Tuning a nanobody against a bacterial PH domain protein

The target is a PH domain-containing protein from Pseudomonadota. Its site combines a patch rich in aromatic side chains with a group of positively charged residues, both spread over strands and loops.

Target sequence: MEKPLIVTLEAAFAGFTFLPWFAWASNSLNPKLILHADHVEYRVLRTRTRPYGEIARVDYRKAPGTENVVLEFHGAKTTFIANTGLVRRAREAITLLHQQGCPLSERAQALLLPSGP

Starting nanobody: DVQLVESGGGLVQPGGSLRLSCAASGRTSGINAMGWFRQAPGKEREFIGAISLVIGNTYYALSEKGRFTISRDNSKNTLYLQMNSLRPEDTAVYYCAAFELGEDQDDFIEYWGQGTLVTVSS

Here is the predicted structure of the unmutated complex.
């Protein structure tokens, strides 16, 4: 495996799949998103790892001042939300997740296209 | 287990105000978030707003922003919904919900109250 991609984050959040804009936990001190050869490593409250196959959907959400990569997991109602702060960081992470076979939302897919939708 | 009991519903005139209460009892220490939902006759259940018990932030459905306020009394394990400027279309059964993170931290156990009826009528 190549070296893991350590995604620089401004913050990470824990959310709900059924309330997409609500975060019930956050971490701005030591958030983590690391894309390894065969698994993702991430942290809001504590470090978690999951094989890429457990990722049900990768979404991209933009709001003023944020560039968010969202991971939804099979059989889970919790989500992981990573504010990368820069669209380049979000695109790089989503590109690698796509290469690992993770399903992309329409918004995430559009981010990988030239000049967006 | 967690039990939720809503109260404070009733008949109110348009333009009026009402405060709903949701008393949580049982093993409440594991609750990560609570929220309010409503269901009007013939419609699907609708999200109103939620509060995180971990970080304290609140979030409201866009349509209800500015009229409804969620607050909490930590000492009484009680969630409140303050509703102002009520309209006939706010007539619904209002439900309190609580969400407890499971041991694997992948899912929530959902707890729902039985609801309290709010009728807004002139």
């Amino acid at each position: 495996m190549e070296k893991p991609l350590i995604v620089t984050l401004e913050a990470a959040f824990a959310g709900f799949t059924f309330l997409p804009w609500f975060a019930w936990a956050s971490n701005s001190l030591n958030p983590k998103l690391i894309l390894h050869a065969d698994h993702v490593e991430y942290r809001v409250l504590r470090t978690r790892t999951r094989p890429y196959g457990e990722i049900a959907r990768v979404d991209y959400r933009k709001a003023p001042g944020t560039e968010n990569v969202v991971l939804e997991f099979h059989g889970a109602k919790t989500t992981f939300i990573a504010n990368t702060g820069l669209v380049r960081r979000a695109r790089e992470a989503i590109t690698l997740l796509h290469q690992q076979g993770c399903p992309l939302s329409e918004r995430a897919q559009a981010l990988l296209l030239p000049s967006g939708p | 287990d967690v039990q939720l009991v809503e109260s404070g519903g009733g008949l109110v005139q348009p333009g009026g105000s009402l405060r709903l209460s949701c008393a949580a009892s049982g093993r409440t220490s594991g609750i990560n978030a609570m929220g309010w939902f409503r269901q009007a006759p013939g419609k699907e259940r609708e999200f109103i707003g939620a509060i995180s018990l971990v970080i304290g932030n609140t979030y409201y459905a866009l349509s209800e922003k500015g009229r409804f306020t969620i607050s909490r009394d930590n000492s009484k394990n009680t969630l409140y919904l303050q509703m102002n400027s009520l309209r006939p279309e706010d007539t619904a059964v209002y439900y309190c919900a609580a969400f407890e993170l499971g041991e694997d931290q992948d899912d929530f156990i959902e707890y729902w109250g039985q609801g309290t009826l709010v009728t807004v009528s002139s």

Numbering is sequential along each chain, not an antibody scheme. Every structure and outcome here is a computed view of the interface, and none comes from an experiment.

At the start, all three of the nanobody's binding loops (CDRs) meet the aromatic patch, which includes target Phe16, Phe22 and Trp24. CDR3 also reaches the target's Arg48, Arg50 and Lys77. Each variant is built on and compared with the baseline, meaning the best design so far.

The first variant puts tryptophan in place of Ser52 in CDR2 and tyrosine in place of Glu103 in CDR3. Ser52 lies against target Trp24 and hydrogen-bonds to its backbone, while Glu103 only grazes target Arg46. The pair is predicted to destabilize the complex. No reliable binding geometry emerges, but tryptophan may be too bulky for the serine's spot.

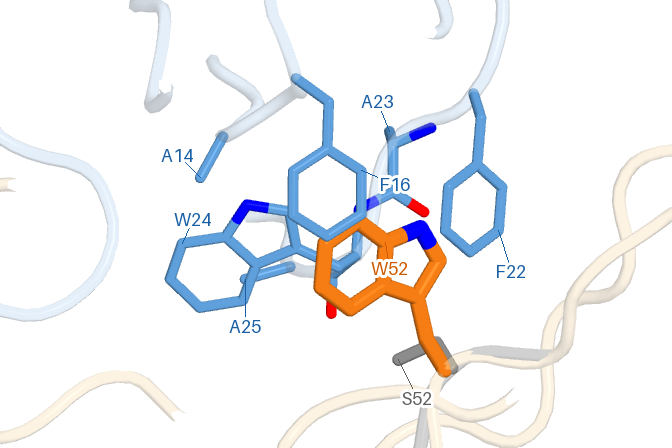
Tryptophan in place of Ser52, overlaid on the baseline pose near target Phe22 and Trp24, with the old side chain gray, the new one orange and target residues blue. Each close-up shows one of several predicted models, with close polar atoms joined by dashes; the text goes by what most predictions agree on, which may be fewer bonds.

Next come phenylalanine in place of Asp104 and tryptophan in place of Phe108, both in CDR3. Asp104's backbone hydrogen-bonds to target Arg48, and Phe108 rests on target Phe16, Trp24 and Thr78. This is predicted to destabilize the complex. The nanobody's placement is uncertain, so crowding by the larger rings is only a guess.

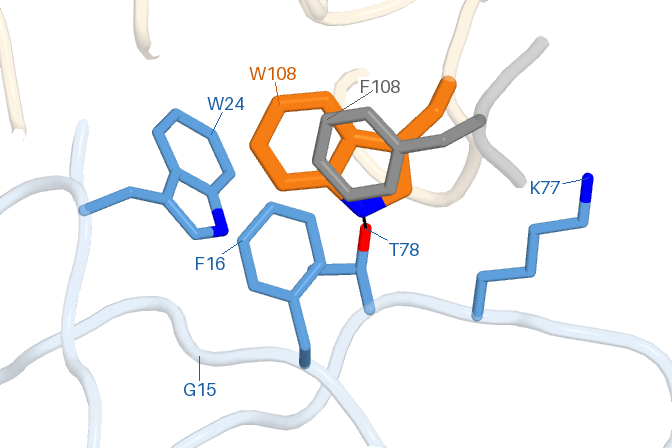
Tryptophan in place of Phe108, beside target Phe16, Trp24 and Lys77.

Another variant has tryptophan in place of CDR2's Val54, which brushes target Trp24 and Ala25, and glutamine in place of Asp104, whose backbone bonds to target Arg48. It is predicted to destabilize the complex. There is no dependable pose to show why.

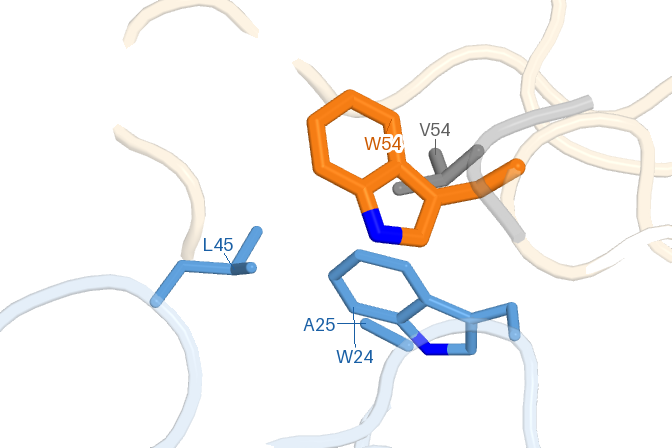
Tryptophan in place of Val54, near target Trp24, Ala25 and Leu45.

Now take glutamate in place of Gln105 and serine in place of Asp107, in CDR3. Gln105's backbone hydrogen-bonds to target Thr78, and Asp107 bonds to the backbone of target Lys77. Together they are predicted to stabilize the complex, and this becomes the baseline. Glu105 keeps the backbone bond, Ser107 has no steady partner, and the nanobody's Glu110 loses its salt bridge to target Lys77. These contacts don't explain the gain, though the relocated negative charge may suit the nearby target arginines.

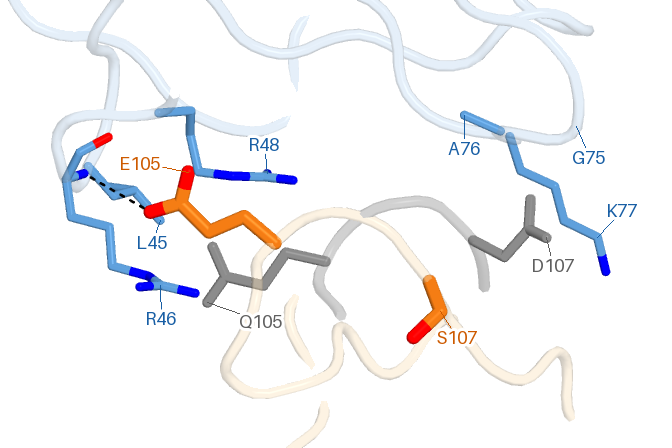
Glutamate in place of Gln105 and serine in place of Asp107, with target Arg46, Arg48 and Lys77.

In CDR2, leucine goes in place of both Val54, which skims target Trp24, and Tyr59, which lies on target Trp21 and Phe22. The substitutions are predicted to stabilize the complex and are carried forward. Leu54 now packs against Trp24, Leu59 keeps both aromatic partners, and the nanobody's Glu105 gains contact with target Arg46. The longer hydrophobic reach at 54 plausibly helps, though neither leucine is tested alone.

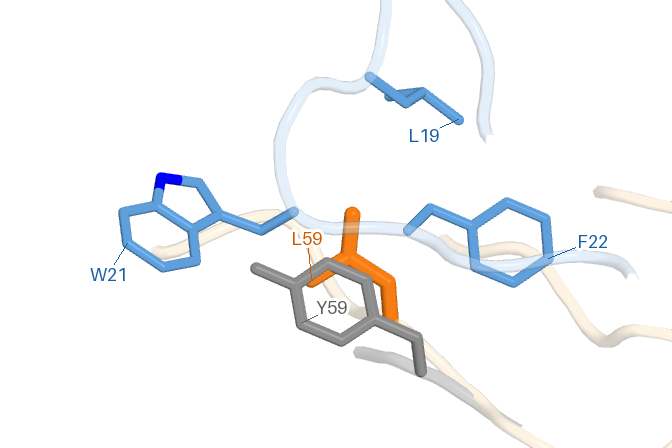
Leucine in place of Tyr59, beside target Leu19, Trp21 and Phe22.

The next pair is threonine in place of CDR2's Asn57, which hydrogen-bonds to the backbone of target Ala23, and tyrosine in place of Phe108, now touching target Phe16, Trp24, Lys77 and Thr78. Predicted stability is about unchanged, so the baseline stays. Thr57 preserves the bond, while Tyr108 touches target Phe16, Phe18 and Lys77, perhaps an even trade of packing partners.

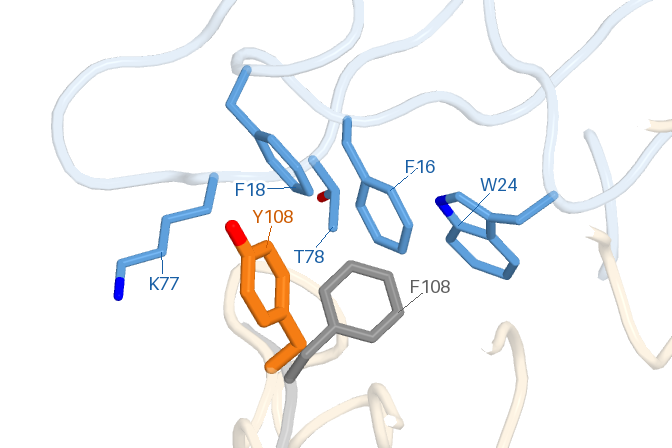
Tyrosine in place of Phe108, among target Phe16, Phe18, Trp24 and Lys77.

Aspartate in place of Ser52 comes with histidine in place of Leu59. The serine bonds to target Trp24's backbone, and the leucine covers target Trp21 and Phe22. This variant is predicted to destabilize the complex strongly. It has no trustworthy pose, but burying charged or polar groups against aromatic rings is probably costly.

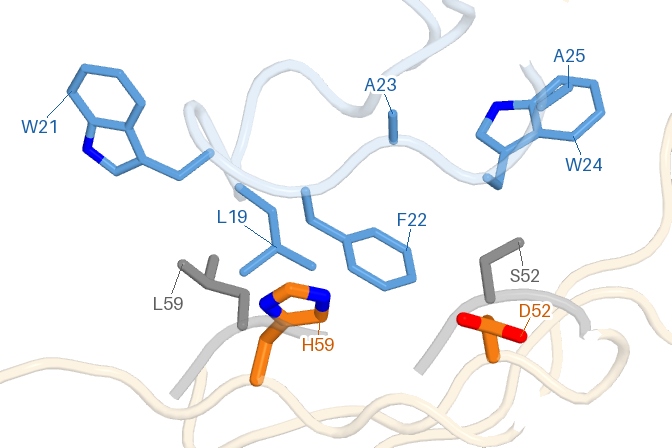
Histidine in place of Leu59 and aspartate in place of Ser52, with target Trp21, Phe22 and Trp24.

Consider alanine in place of Asn32 in CDR1, together with tyrosine in place of Phe108. Both old residues touch target Trp24, and Phe108 also meets target Phe16, Lys77 and Thr78. The combination is predicted to stabilize the complex and becomes the baseline. Ala32 stays on Trp24, while Tyr108 contacts target Phe16, Phe18 and Lys77. The nanobody's Asp106 gains a backbone-to-backbone bond with target Thr78, and its Glu105 loses packing and a salt bridge with target Arg46. Since the earlier pair containing Tyr108 is neutral, a small nonpolar residue against Trp24 may be what helps, but nothing isolates it.

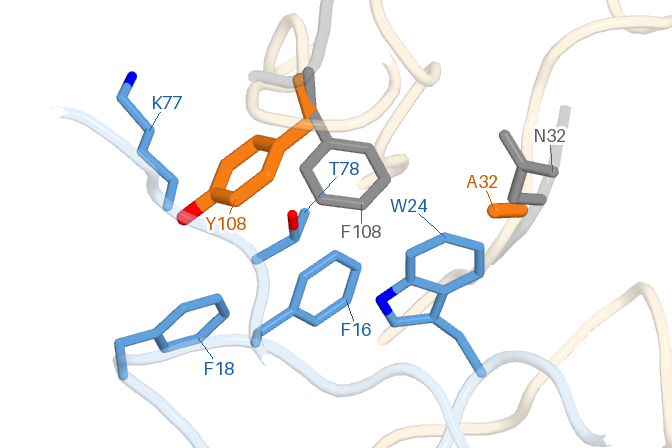
Tyrosine in place of Phe108 and alanine in place of Asn32, with target Phe16, Phe18 and Trp24.

Methionine in place of Ser52 is paired with alanine in place of Glu105. Ser52 bonds to target Trp24, and Glu105's backbone to target Thr78. These are predicted to destabilize the complex greatly. The binding geometry is unresolved, possibly because methionine needs more room and lacks serine's hydroxyl.

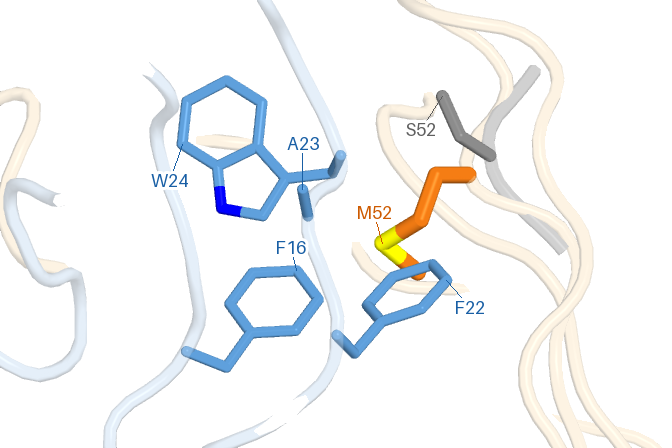
Methionine in place of Ser52, overlaid on the baseline pose near target Phe22 and Trp24.

Then comes valine in place of Leu59, which sits on target Trp21 and Phe22, with tyrosine in place of CDR3's Asp106. That aspartate forms salt bridges with target Arg48 and Arg50, touches target Ala76, and pairs backbones with target Lys77 and Thr78. The variant is predicted to destabilize the complex sharply. Val59 keeps its partners, and Tyr106 keeps the backbone bonds while leaning on both arginines. The nanobody's Glu105 picks up a salt bridge to Arg48, which apparently cannot make up for those lost at 106.

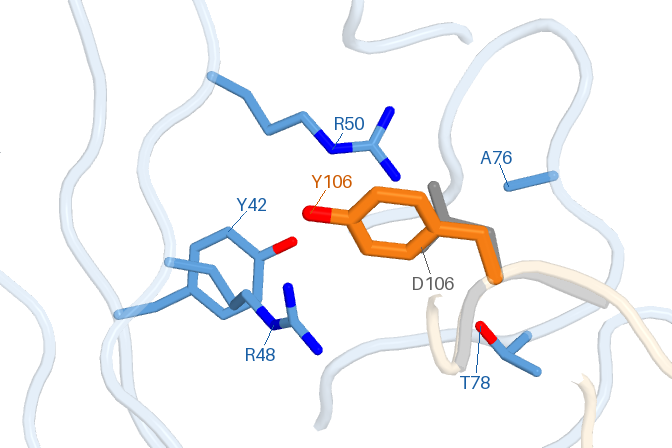
Tyrosine in place of Asp106, near target Arg48, Arg50 and Ala76.

Valine goes in place of Ser52, the partner of target Trp24, and glutamine in place of Glu105, whose backbone bonds to target Thr78. The result is a large predicted destabilization. No convincing pose is found. Even a modest branched side chain may fit poorly at 52, although the charge lost at 105 could contribute.

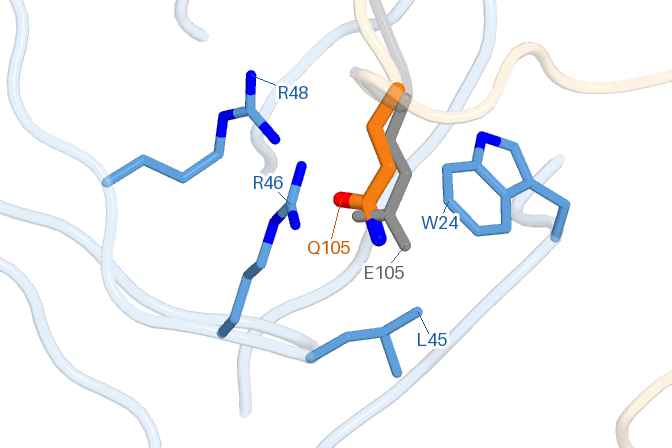
Glutamine in place of Glu105, near target Leu45, Arg46 and Arg48.

Aspartate in place of Ala32 and isoleucine in place of Leu54 both alter residues resting on target Trp24. They are predicted to destabilize the complex strongly. Asp32 still touches that ring, whereas Ile54 shifts to target Ala25. A charge against the tryptophan and the loss of leucine's cover are both plausible causes.

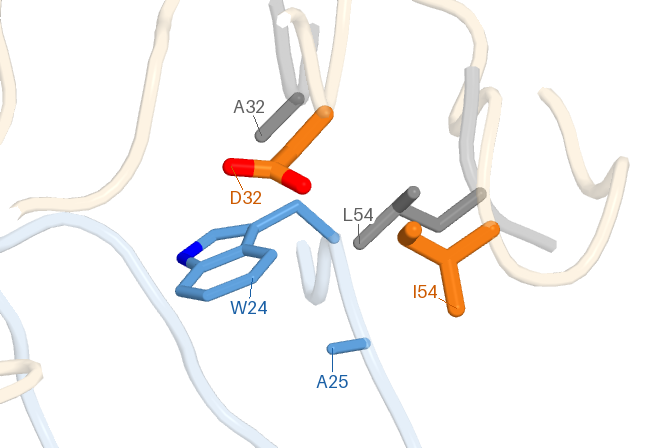
Isoleucine in place of Leu54 and aspartate in place of Ala32, with target Trp24 and Ala25.

Another variant puts methionine in place of Asp106, which bridges target Arg48 and Arg50, and tryptophan in place of Tyr108, which meets target Phe16, Phe18 and Lys77. The complex is predicted to be far less stable. Met106 touches target Arg50, Phe73 and Ala76 but has neither the salt bridges nor the backbone pairing, and Trp108 trades target Phe18 for Trp24. New salt bridges from the nanobody's Glu105 and Glu110 seem insufficient to replace that polar network.

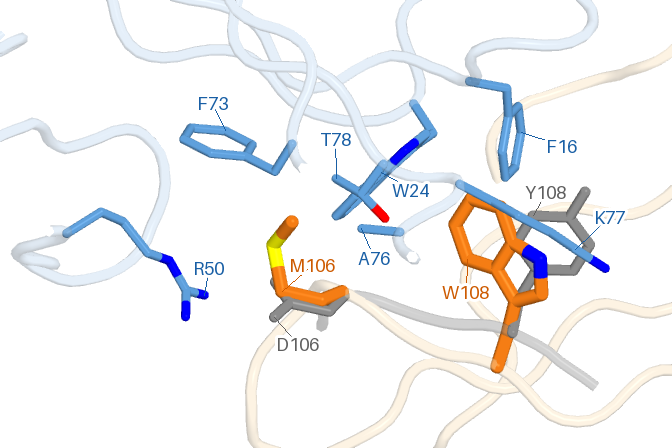
Methionine in place of Asp106 and tryptophan in place of Tyr108, with target Phe16, Trp24, Arg50 and Lys77.

Threonine in place of Ile31 in CDR1 and proline in place of Glu103 in CDR3 change residues with no steady target contact. The pair is predicted to stabilize the complex and joins the baseline. Thr31 still has no regular partner and Pro103 only brushes target Arg46, so contacts explain little. Proline may stiffen the loop in a useful shape.

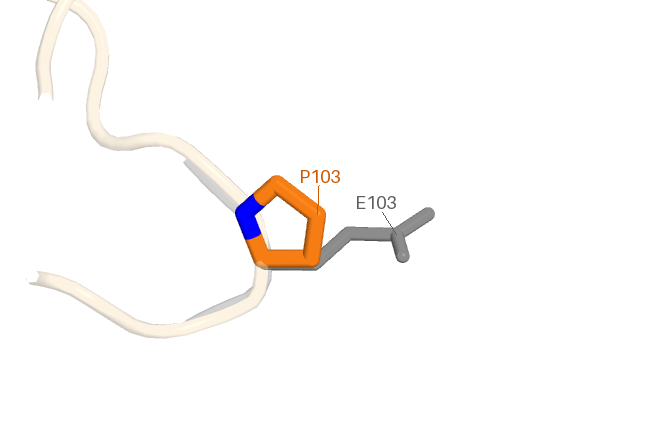
Proline in place of Glu103, with no target residue close enough to draw.

Next is valine in place of CDR2's Ile51, which grazes target Phe22, plus serine in place of Asp106, the partner of target Arg48 and Arg50. This is predicted to destabilize the complex. Val51 makes the same faint contact, and Ser106 keeps the backbone pairing. The missing salt bridges at 106 are the likely cost, even though the nanobody's Glu105 now pairs with Arg48.

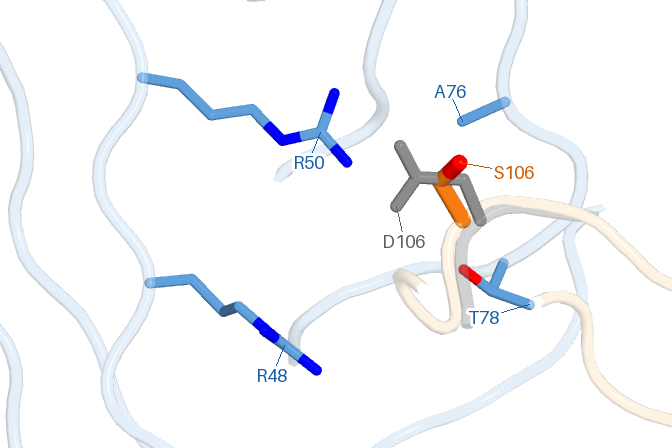
Serine in place of Asp106, near target Arg48, Arg50 and Thr78.

Glutamate in place of Ser52 accompanies threonine in place of Asp106. The old residues hold target Trp24 and the target's Arg48 and Arg50, respectively. The substitutions are predicted to destabilize the complex severely. The nanobody cannot be placed reliably, perhaps because both parts of the interface are disturbed at once.

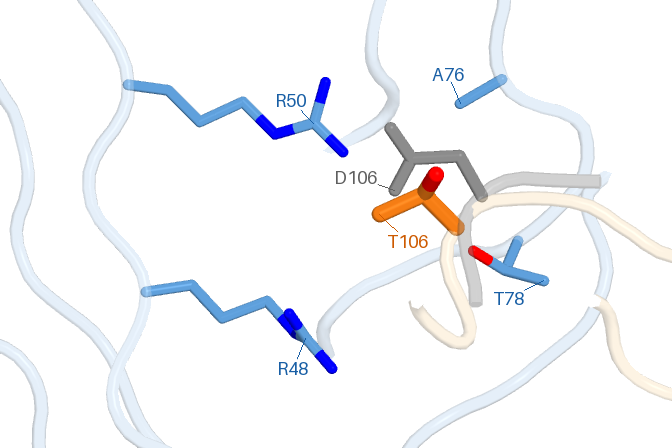
Threonine in place of Asp106, near target Arg48, Arg50 and Ala76.

Lysine goes in place of CDR2's Ala50, which sits against target Phe22, and tyrosine in place of Asp106, which bridges the target arginines. This is predicted to destabilize the complex greatly. No clear pose results, but a long charged side chain probably suits Phe22 poorly, and tyrosine cannot supply aspartate's charge.

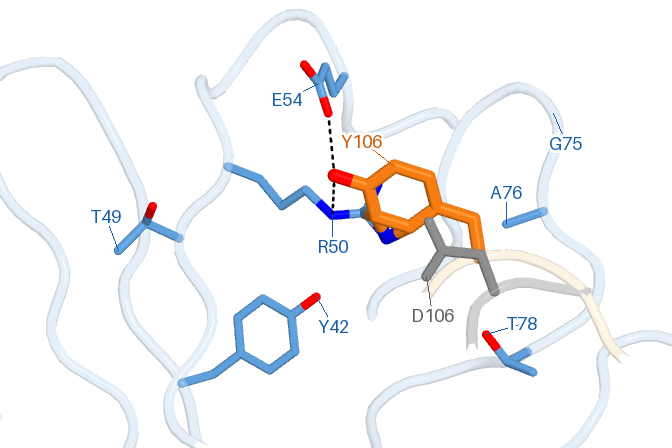
Tyrosine in place of Asp106, near target Tyr42, Arg50 and Ala76.

Methionine in place of Ala32, a neighbor of target Trp24, is combined with histidine in place of Asp106, the partner of target Arg48 and Arg50. Predicted stability falls steeply. Met32 touches target Phe16 as well as Trp24, and His106 hydrogen-bonds to Arg50 and keeps the backbone pairing. These contacts appear not to replace aspartate's salt bridges, though methionine may carry its own cost.

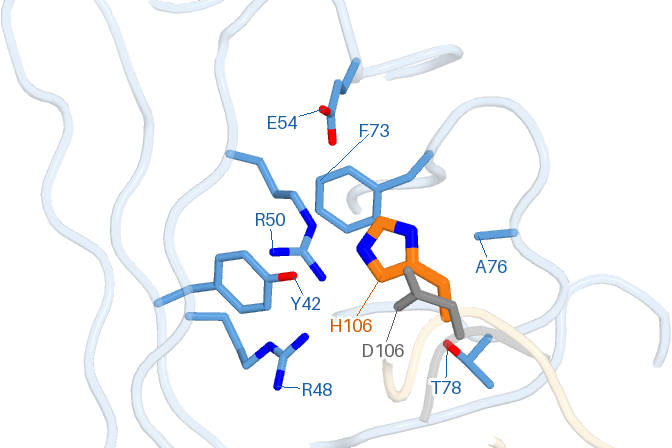
Histidine in place of Asp106, near target Arg48, Arg50 and Ala76.

Arginine in place of Leu54 comes with alanine in place of Tyr108. Leu54 lies on target Trp24, and Tyr108 on target Phe16, Phe18 and Lys77. The variant is predicted to destabilize the complex. Arg54 reaches target Trp24 and Leu45, Ala108 keeps the phenylalanines but loses Lys77, and the nanobody's Ala33 loses target Phe16. Thinner packing at 108 or a charge beside Trp24 could be responsible.

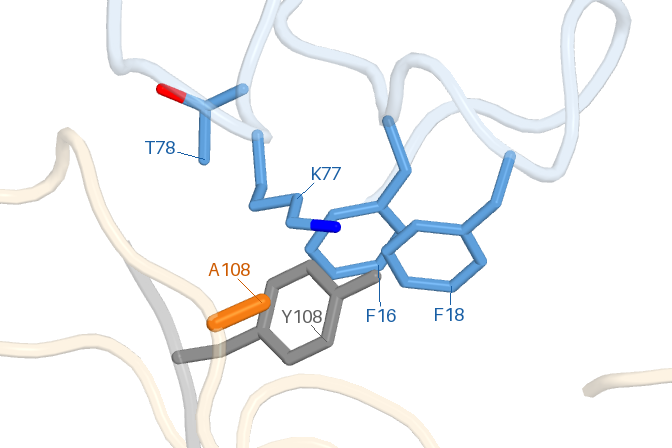
Alanine in place of Tyr108, with target Phe16, Phe18 and Lys77.

The best design overall is the baseline carrying Thr31, Ala32, Leu54, Leu59, Pro103, Glu105, Ser107 and Tyr108. It is predicted to form a far more stable complex than the starting nanobody, and its interface is modelled with confidence.

Final sequence: DVQLVESGGGLVQPGGSLRLSCAASGRTSGTAAMGWFRQAPGKEREFIGAISLLIGNTLYALSEKGRFTISRDNSKNTLYLQMNSLRPEDTAVYYCAAFELGPDEDSYIEYWGQGTLVTVSS

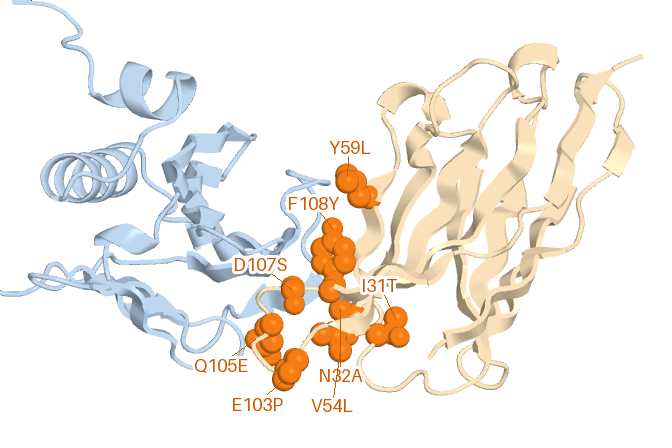
The whole final complex, with the target pale blue, the nanobody pale orange and side chains that differ from the start as orange spheres.

On the aromatic patch, the predictions favor close, mostly nonpolar cover. The nanobody's Ala32, Leu54, Ile55 and Leu101 surround target Trp24, and its Ala33, Ala50 and Leu59 meet target Phe22. Its Phe99 and Tyr108 lie on target Phe16 and Phe18, and variants with tyrosine or phenylalanine at 108 fare better than those with tryptophan or alanine. Small polar residues bond to the target backbone here: asparagine or threonine seems acceptable at nanobody position 57, while every variant replacing Ser52 loses a reliable pose.

On the basic patch, the predictions favor aspartate at nanobody position 106, bridging target Arg48 and Arg50 while its backbone pairs with target Lys77 and Thr78. The neighboring Glu105 adds a salt bridge to target Arg46 in the best design. Because substitutions always come in pairs, these preferences are inferences. They argue against enlarging the nanobody's Ser52, removing the charge at 106, or pressing charged side chains against the target's aromatic rings.